# Swapping residues in a nanobody against YukD

The target is YukD, of the WXG100 protein secretion system of Lachnobacterium bovis.

Target sequence: MKIIITITNPTNKVGYDIQIDNKQKISTTLKVCSENLAGLEFADRCKKIRLWDGGRLIPVEKTYDEAQIYSGSKIIVED

Starting nanobody, numbered sequentially: EVQLVESGGGLVQPGGSLRLSCVGSGRLSDYSSMGWYRQAPGQEPEFLARILRLDILVYADSVKGRFTISRDLAKSTVYLQMDYLKPEDTAVYYCNARGKSPSDEAWGQGTQVTVSS

Computed backbone of the complex, before any changes:
């Protein structure tokens, strides 16, 4: 199932709207983002991401489906 | 070498739709992503959308919900479907391919889109 999320780095104030398959691992998204998106070069080294809403920490080995991340969600990656 | 040729631009009324195509030739397998940019006269180039490996799609906020990027690997073609067009969408639209190295970048010649009543 395709979902649209916002990936942000609050330190450098970078944000991107990204469409992905929710069966993809978060770590896969971060690796591809680190290769292609300015301000996210560090992202492939992240072990966890944080949900903006509620601040829950999620291991990047989970898929978006497993982590119950839905369209409209904003996630935070931090160096 | 990679060569990119855009097509599908033209004159359209506000609220209308256009589908841009970008046909690639040459060593496309050396390129990790393809995307669309536009530039209106007197303005800086603006990122619109990019398709990355594993069909990860990236959109600028300004076009989210109105523009859709897609590709047909068999035809070596990337598309930009543009719906609900506004006069402020008037610009030259460029296709871009980016490789693994920052210096590995290819641009098309651009195709004009004009939205006017």
């Amino acid at each position: 199932m395709k979902i649209i999320i916002t990936i942000t780095n609050p330190t450098n104030k970078v944000g991107y709207d990204i469409q992905i398959d929710n069966k993809q691992k978060i770590s896969t998204t971060l690796k591809v983002c680190s290769e292609n998106l300015a301000g996210l070069e560090f992202a492939d080294r992240c072990k966890k991401i944080r949900l903006w809403d509620g601040g829950r920490l999620i291991p990047v080995e989970k898929t978006y489906d497993e982590a119950q991340i839905y369209s409209g969600s904003k996630i935070i990656v931090e160096d | 070498e990679v060569q990119l040729v855009e097509s599908g631009g033209g004159l359209v009324q506000p609220g209308g739709s256009l589908r841009l195509s970008c046909v690639g030739s040459g060593r496309l397998s050396d390129y990790s992503s393809m995307g669309w940019y536009r530039q209106a006269p007197g303005q800086e180039p603006e990122f619109l959308a990019r398709i990355l490996r594993l069909d990860i799609l990236v959109y600028a906020d300004s076009v989210k919900g109105r523009f859709t990027i897609s590709r047909d690997l068999a035809k070596s073609t990337v598309y930009l479907q543009m719906d609900y067009l506004k006069p402020e969408d008037t610009a030259v639209y460029y296709c871009n391919a980016r490789g693994k190295s920052p210096s590995d970048e290819a641009w098309g010649q651009g195709t004009q889109v004009t939205v006017s009543s």

All structures and binding changes here are computed predictions, not observations.

## Trial 1: I56W

The binder's I56, in CDR2, rests against the target's I20 and V32. Is I56W predicted to bind more strongly than the starting design, or more weakly?

More weakly. The variant cannot be placed reliably on the target, perhaps because tryptophan is too bulky here. The starting design remains the incumbent, the best so far.

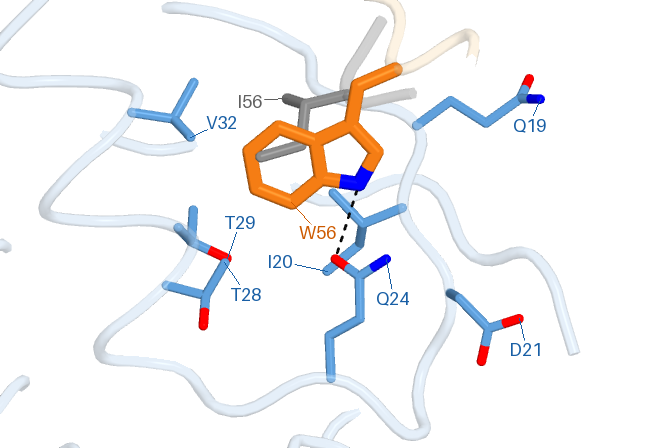
I56W, with the old side chain gray, the new one orange, and target residues including I20 and V32 blue. Each close-up shows one of several predicted models, with close polar atoms joined by dashes; the description keeps to bonds found in a majority of the models.

## Trial 2: L54I/L57D

The binder's L54 grazes target Q24, T28 and V32, while its L57 lies against target Q19, their backbones hydrogen-bonded. Is L54I/L57D expected to hold on as well as the incumbent?

No, less well. No dependable binding arrangement emerges, and neither swap can be blamed alone.

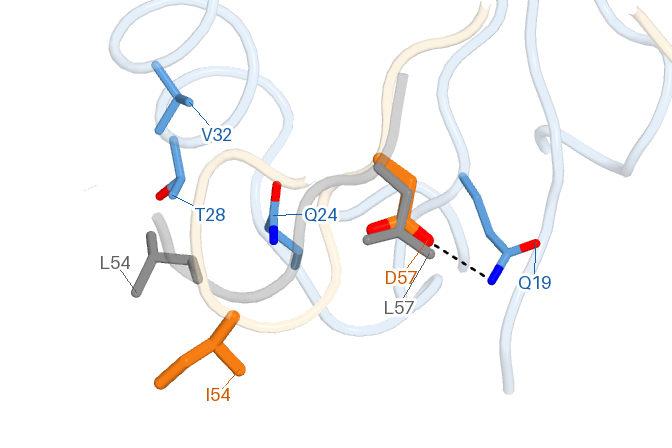
L54I/L57D beside target Q19, Q24, T28 and V32.

## Trial 3: L52F/L57Q

The binder's L52 meets V32 and N36 on a target helix, and its L57 meets target Q19. What is the predicted outcome of L52F/L57Q?

Reduced binding. The complex is too uncertain for contacts to explain why.

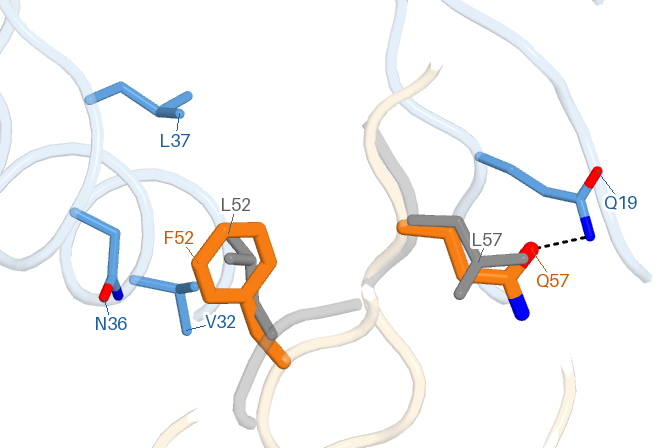
L52F/L57Q with target Q19, V32, N36 and L37.

## Trial 4: L52I

This swap changes only the binder leucine facing target V32 and N36. Is L52I predicted to be the better binder?

No, it is predicted worse, and its placement is unclear. Isoleucine is the same size as leucine but branches nearer the backbone, so shape probably matters here.

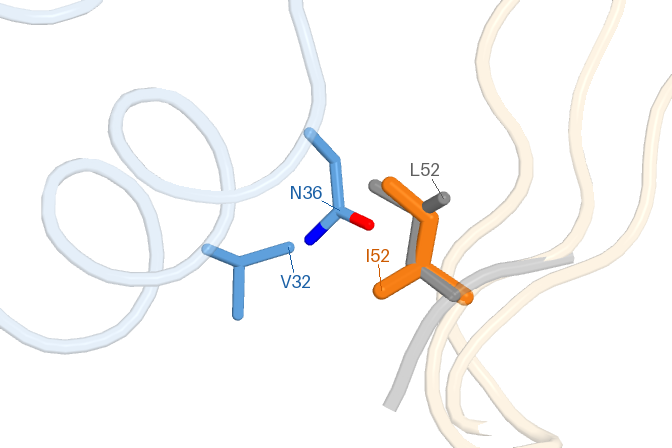
L52I opposite target V32 and N36.

## Trial 5: L57M

The binder's L57 leans on Q19 in a target strand and shares a backbone hydrogen bond with it. Which better describes L57M as modelled, a stronger binder or a weaker one?

A stronger one, and it becomes the incumbent. Both interactions persist, so the contacts leave the gain unexplained, though unbranched methionine may fit more easily.

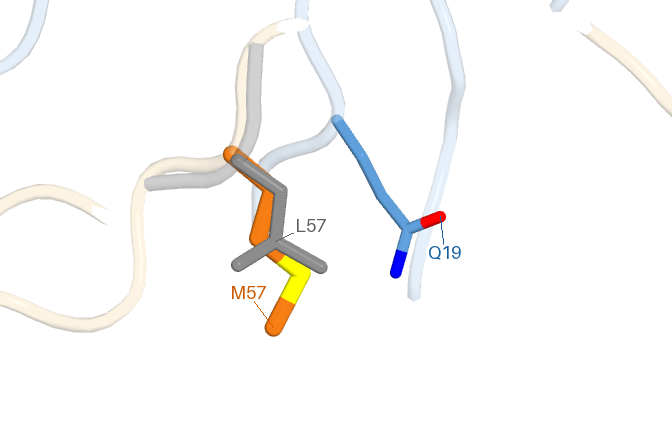
L57M next to target Q19.

## Trial 6: L54F/V58M

The binder's L54 only brushes target Q24, T28 and V32, while its V58 sits against target Y16 and L37. Is L54F/V58M predicted to hold on as well as before?

Yes, and even better, so both swaps carry forward. F54 presses on target T28 and V32 and makes a backbone hydrogen bond to Q24, while M58 keeps valine's partners. Binder I56 gains target I18 and T29, although target D17 loses its backbone bond with binder Y59 and its packing with binder K64. Fuller hydrophobic coverage may be responsible, but the credit cannot be divided.

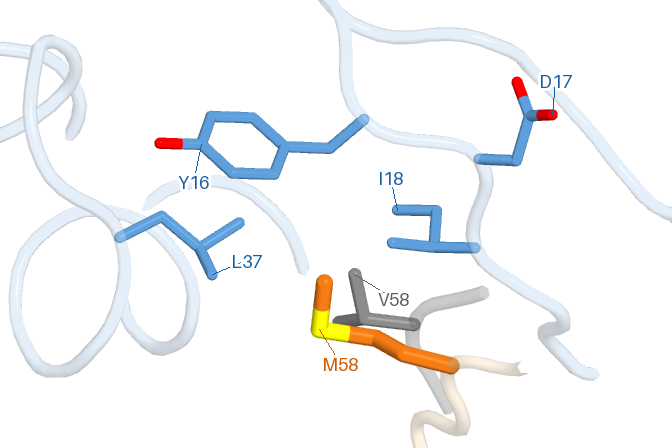
V58M among target Y16, D17, I18 and L37.

## Trial 7: S33Y

The binder's S33, in CDR1, just reaches target N36. What does S33Y do to computed binding?

Nothing meaningful, and the incumbent stays. Tyrosine also only skims N36, suggesting a peripheral position.

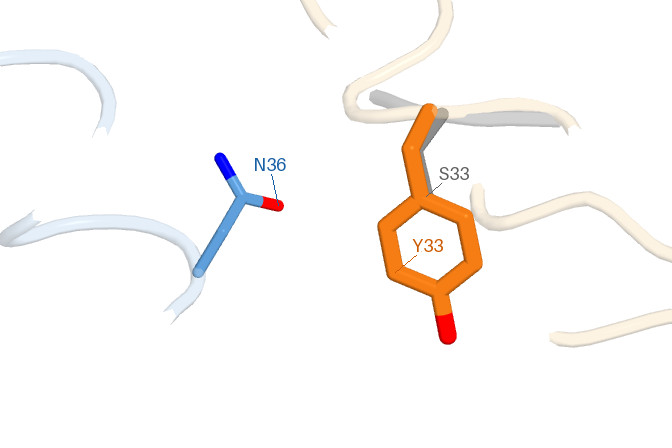
S33Y near target N36.

## Trial 8: M57S

The binder's M57 both rests on target Q19 and bonds to its backbone. Is M57S predicted to bind better?

Yes, and it takes over as incumbent. Serine keeps only the backbone bond. Binder M58 gains target I18, while binder I56 loses a contact with target Q24. A small residue may let its neighbors settle against the strand.

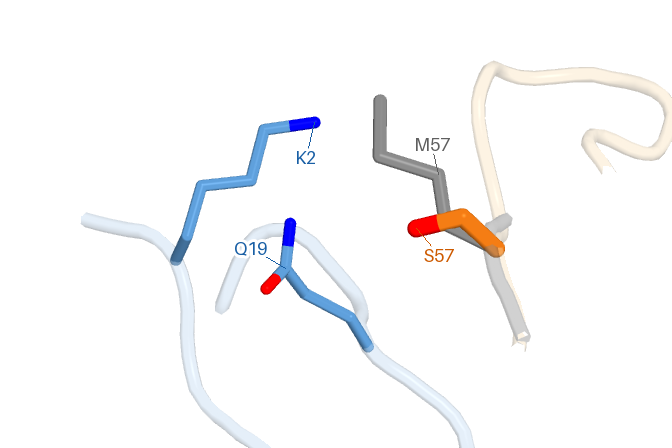
M57S with target K2 and Q19.

## Trial 9: M58Y/Y59W

The binder's M58 covers target Y16, I18 and L37, and its Y59 grazes target Q19. Is M58Y/Y59W modelled as a stronger binder or a weaker one?

Neither, so the incumbent stands. W59 engages target I4, D17, I18 and Q19, but Y58 retains only L37. Binder S32 loses a hydrogen bond to target N36, and binder D61 escapes the like charge of target D17. Gains and losses may cancel.

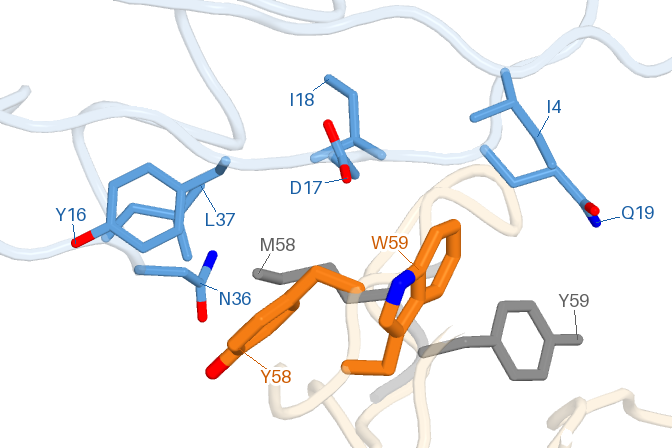
M58Y/Y59W with target residues including I4, Y16, I18 and L37.

## Trial 10: D55H/S57E

The binder's D55 lightly touches target K2 and Q19, and its S57 bonds to the Q19 backbone. Is D55H/S57E expected to keep the incumbent's grip?

No, it is predicted to hold far less well. E57 adds a salt bridge to K2 and a hydrogen bond to Q19, yet binder M58 loses target I18. Glutamate may disturb the packing, or the aspartate near positive K2 may matter more than its faint contact suggests.

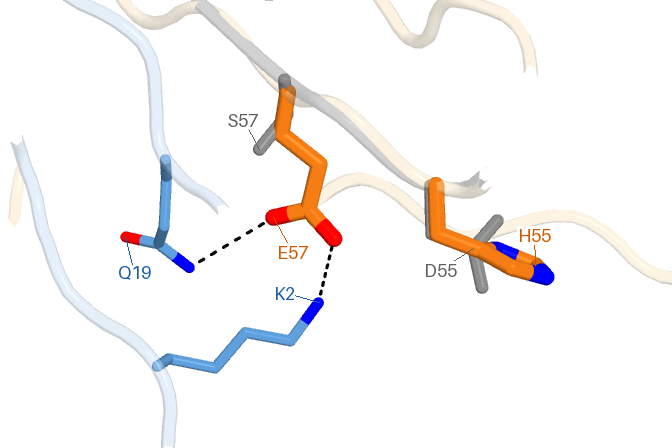
D55H/S57E beside target K2 and Q19.

## Trial 11: D55F/I56V

The binder's D55 skirts target K2 and Q19, while its I56 nestles against target I20 and V32. What is the predicted effect of D55F/I56V?

A large reduction in binding. The contacts do not explain it: F55 stays marginal, and V56 keeps isoleucine's partners and adds target I18. This trial and the previous one both remove D55, which hints at a role without isolating it.

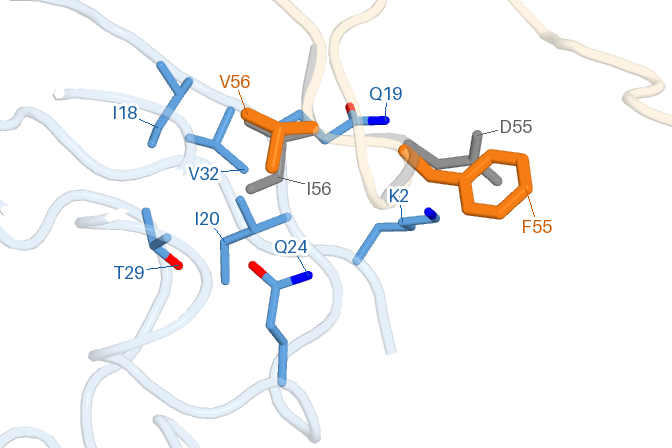
D55F/I56V with target residues including K2, I18, I20 and V32.

## Trial 12: F54M/S57A

The binder's F54 lies on target T28 and V32 and bonds to Q24, while its S57 pairs with the backbone of target Q19. Is F54M/S57A predicted to be the better binder?

No, it is comparable, and neither swap is kept. M54 preserves the packing without the Q24 bond, and A57 preserves the backbone pairing. New contacts from binder R53 to target V32 and binder I56 to target Q24 may compensate.

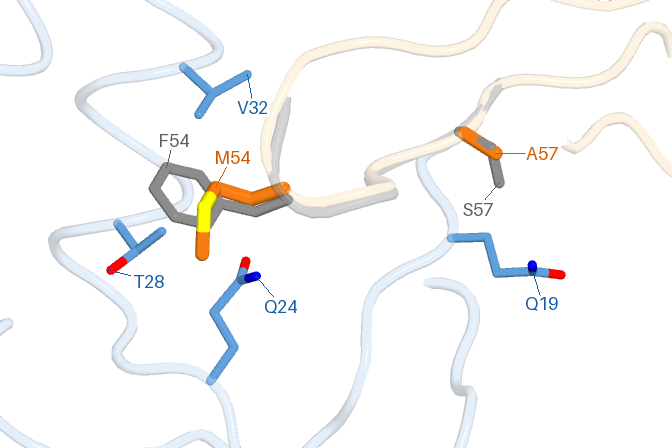
F54M/S57A alongside target Q19, Q24, T28 and V32.

## Trial 13: S32L/S57A

The binder's S32 hydrogen-bonds to target N36, and its S57 to the backbone of target Q19. Does S32L/S57A come out stronger or weaker in the predictions?

Stronger, making it the incumbent. L32 trades the N36 bond for contact with E35 on the target helix, perhaps covering the carbon stem of that glutamate. A57 keeps the backbone bond, which needs no hydroxyl.

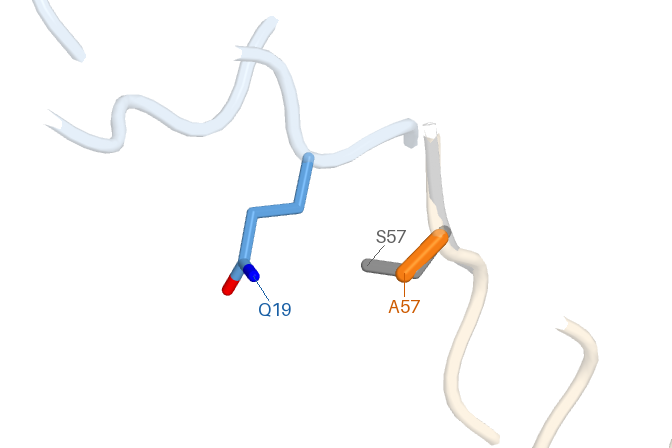
S57A next to target Q19.

## Trial 14: L32S

The binder's L32 rests on target E35, and this swap restores serine while leaving A57 in place. What happens to predicted binding?

It falls. Serine only brushes target N36, and binder M58 loses target I18. Because this reversal isolates position 32, it supports crediting leucine in the previous gain.

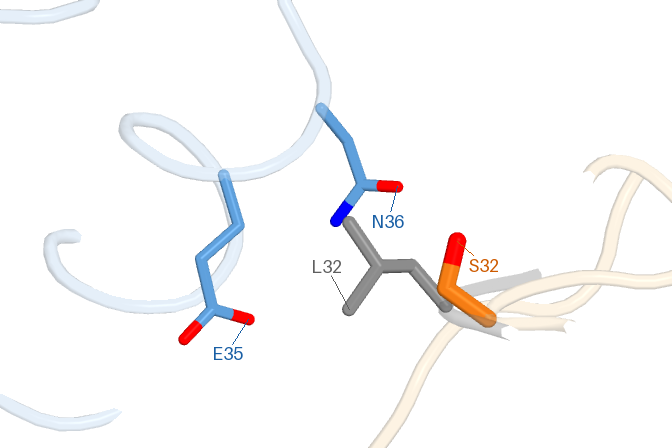
L32S with target E35 and N36.

## Trial 15: F54Y/I56D

The binder's F54 contacts target Q24, T28 and V32, and its I56 contacts target I20 and V32. Is F54Y/I56D predicted to hold on as well as before?

No, far less well, and no trustworthy complex emerges. Putting a charge against hydrophobic residues is a likely cost, though the tyrosine may contribute.

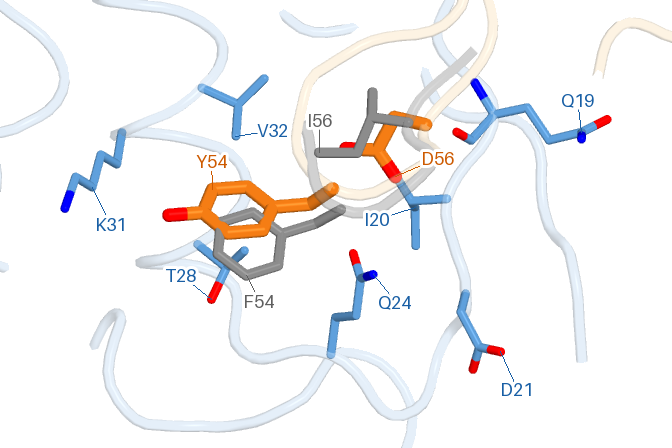
F54Y/I56D laid onto the earlier design's pose, near target I20, Q24, T28 and V32.

## Trial 16: L32D/I56Y

The binder's L32 touches target E35, and its I56 sits against target I20 and V32. Is L32D/I56Y predicted to bind better?

No, far worse. Y56 spreads over target I18, I20, Q24, T29 and V32 and hydrogen-bonds to T29, but D32 brings a negative charge close to E35, and binder M58 loses target I18. Repulsion, crowding or both may outweigh the added contacts.

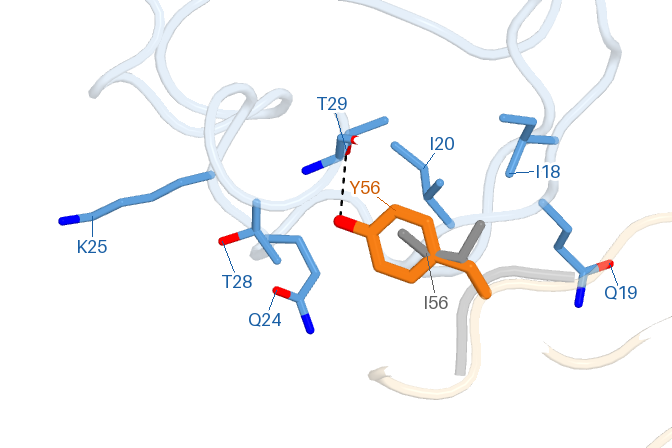
I56Y among target residues including I18, I20, Q24 and T29.

## Trial 17: A57Y

The binder's A57 holds target Q19 through the backbone alone. Is A57Y a stronger predicted binder or a weaker one?

A weaker one, so alanine stays. Tyrosine keeps the bond and lies against Q19, and binder I56 gains target T29. These contacts do not explain the loss, but as with M57S, bulk here seems unhelpful.

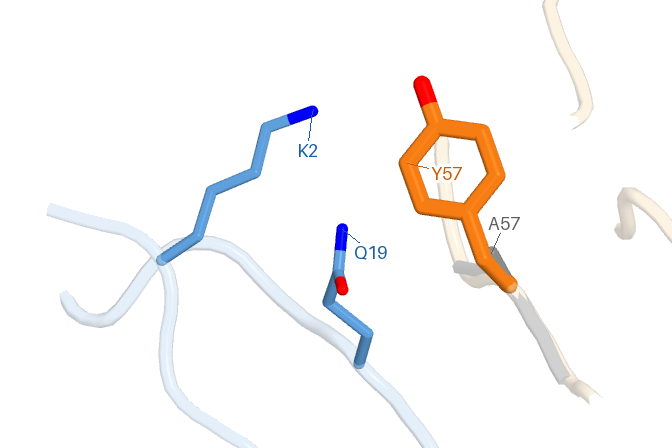
A57Y beside target K2 and Q19.

## What this target wants

The best design comes from trial 13 and carries S32L/L54F/L57A/V58M. It is predicted to bind far better than the starting nanobody, with a confidently modelled interface.

Final sequence: EVQLVESGGGLVQPGGSLRLSCVGSGRLSDYLSMGWYRQAPGQEPEFLARILRFDIAMYADSVKGRFTISRDLAKSTVYLQMDYLKPEDTAVYYCNARGKSPSDEAWGQGTQVTVSS

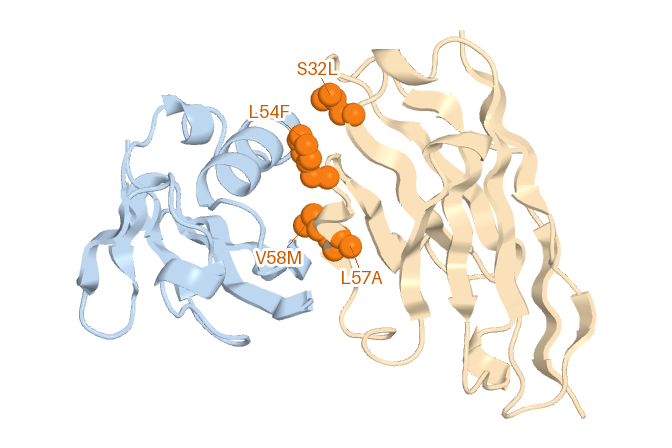
The final complex, with the target pale blue, the binder pale orange, and side chains that differ from the start as orange spheres.

The predictions favor a largely hydrophobic CDR2 spanning the target's helix and strand. On the binder, that means leucine at 52 against target V32 and N36, phenylalanine at 54 against target T28 and V32, isoleucine at 56 against target I20 and V32, and methionine at 58 against target Y16, I18 and L37. Binder position 57 pairs with target Q19 through its backbone and does best with a small side chain, alanine or serine.

Around this core, leucine is favored at binder position 32, against target E35. Binder R53 and K64 form modelled salt bridges with target E35 and D17 respectively, though no swap tests them.

The predictions argue against isoleucine at binder position 52, tryptophan at 56 and tyrosine at 57. Less firmly, since the evidence comes from paired swaps, they discourage acidic residues at 32, 56 or 57, other replacements of L52 or I56, and removing D55. Extra contacts alone do not ensure better predicted binding.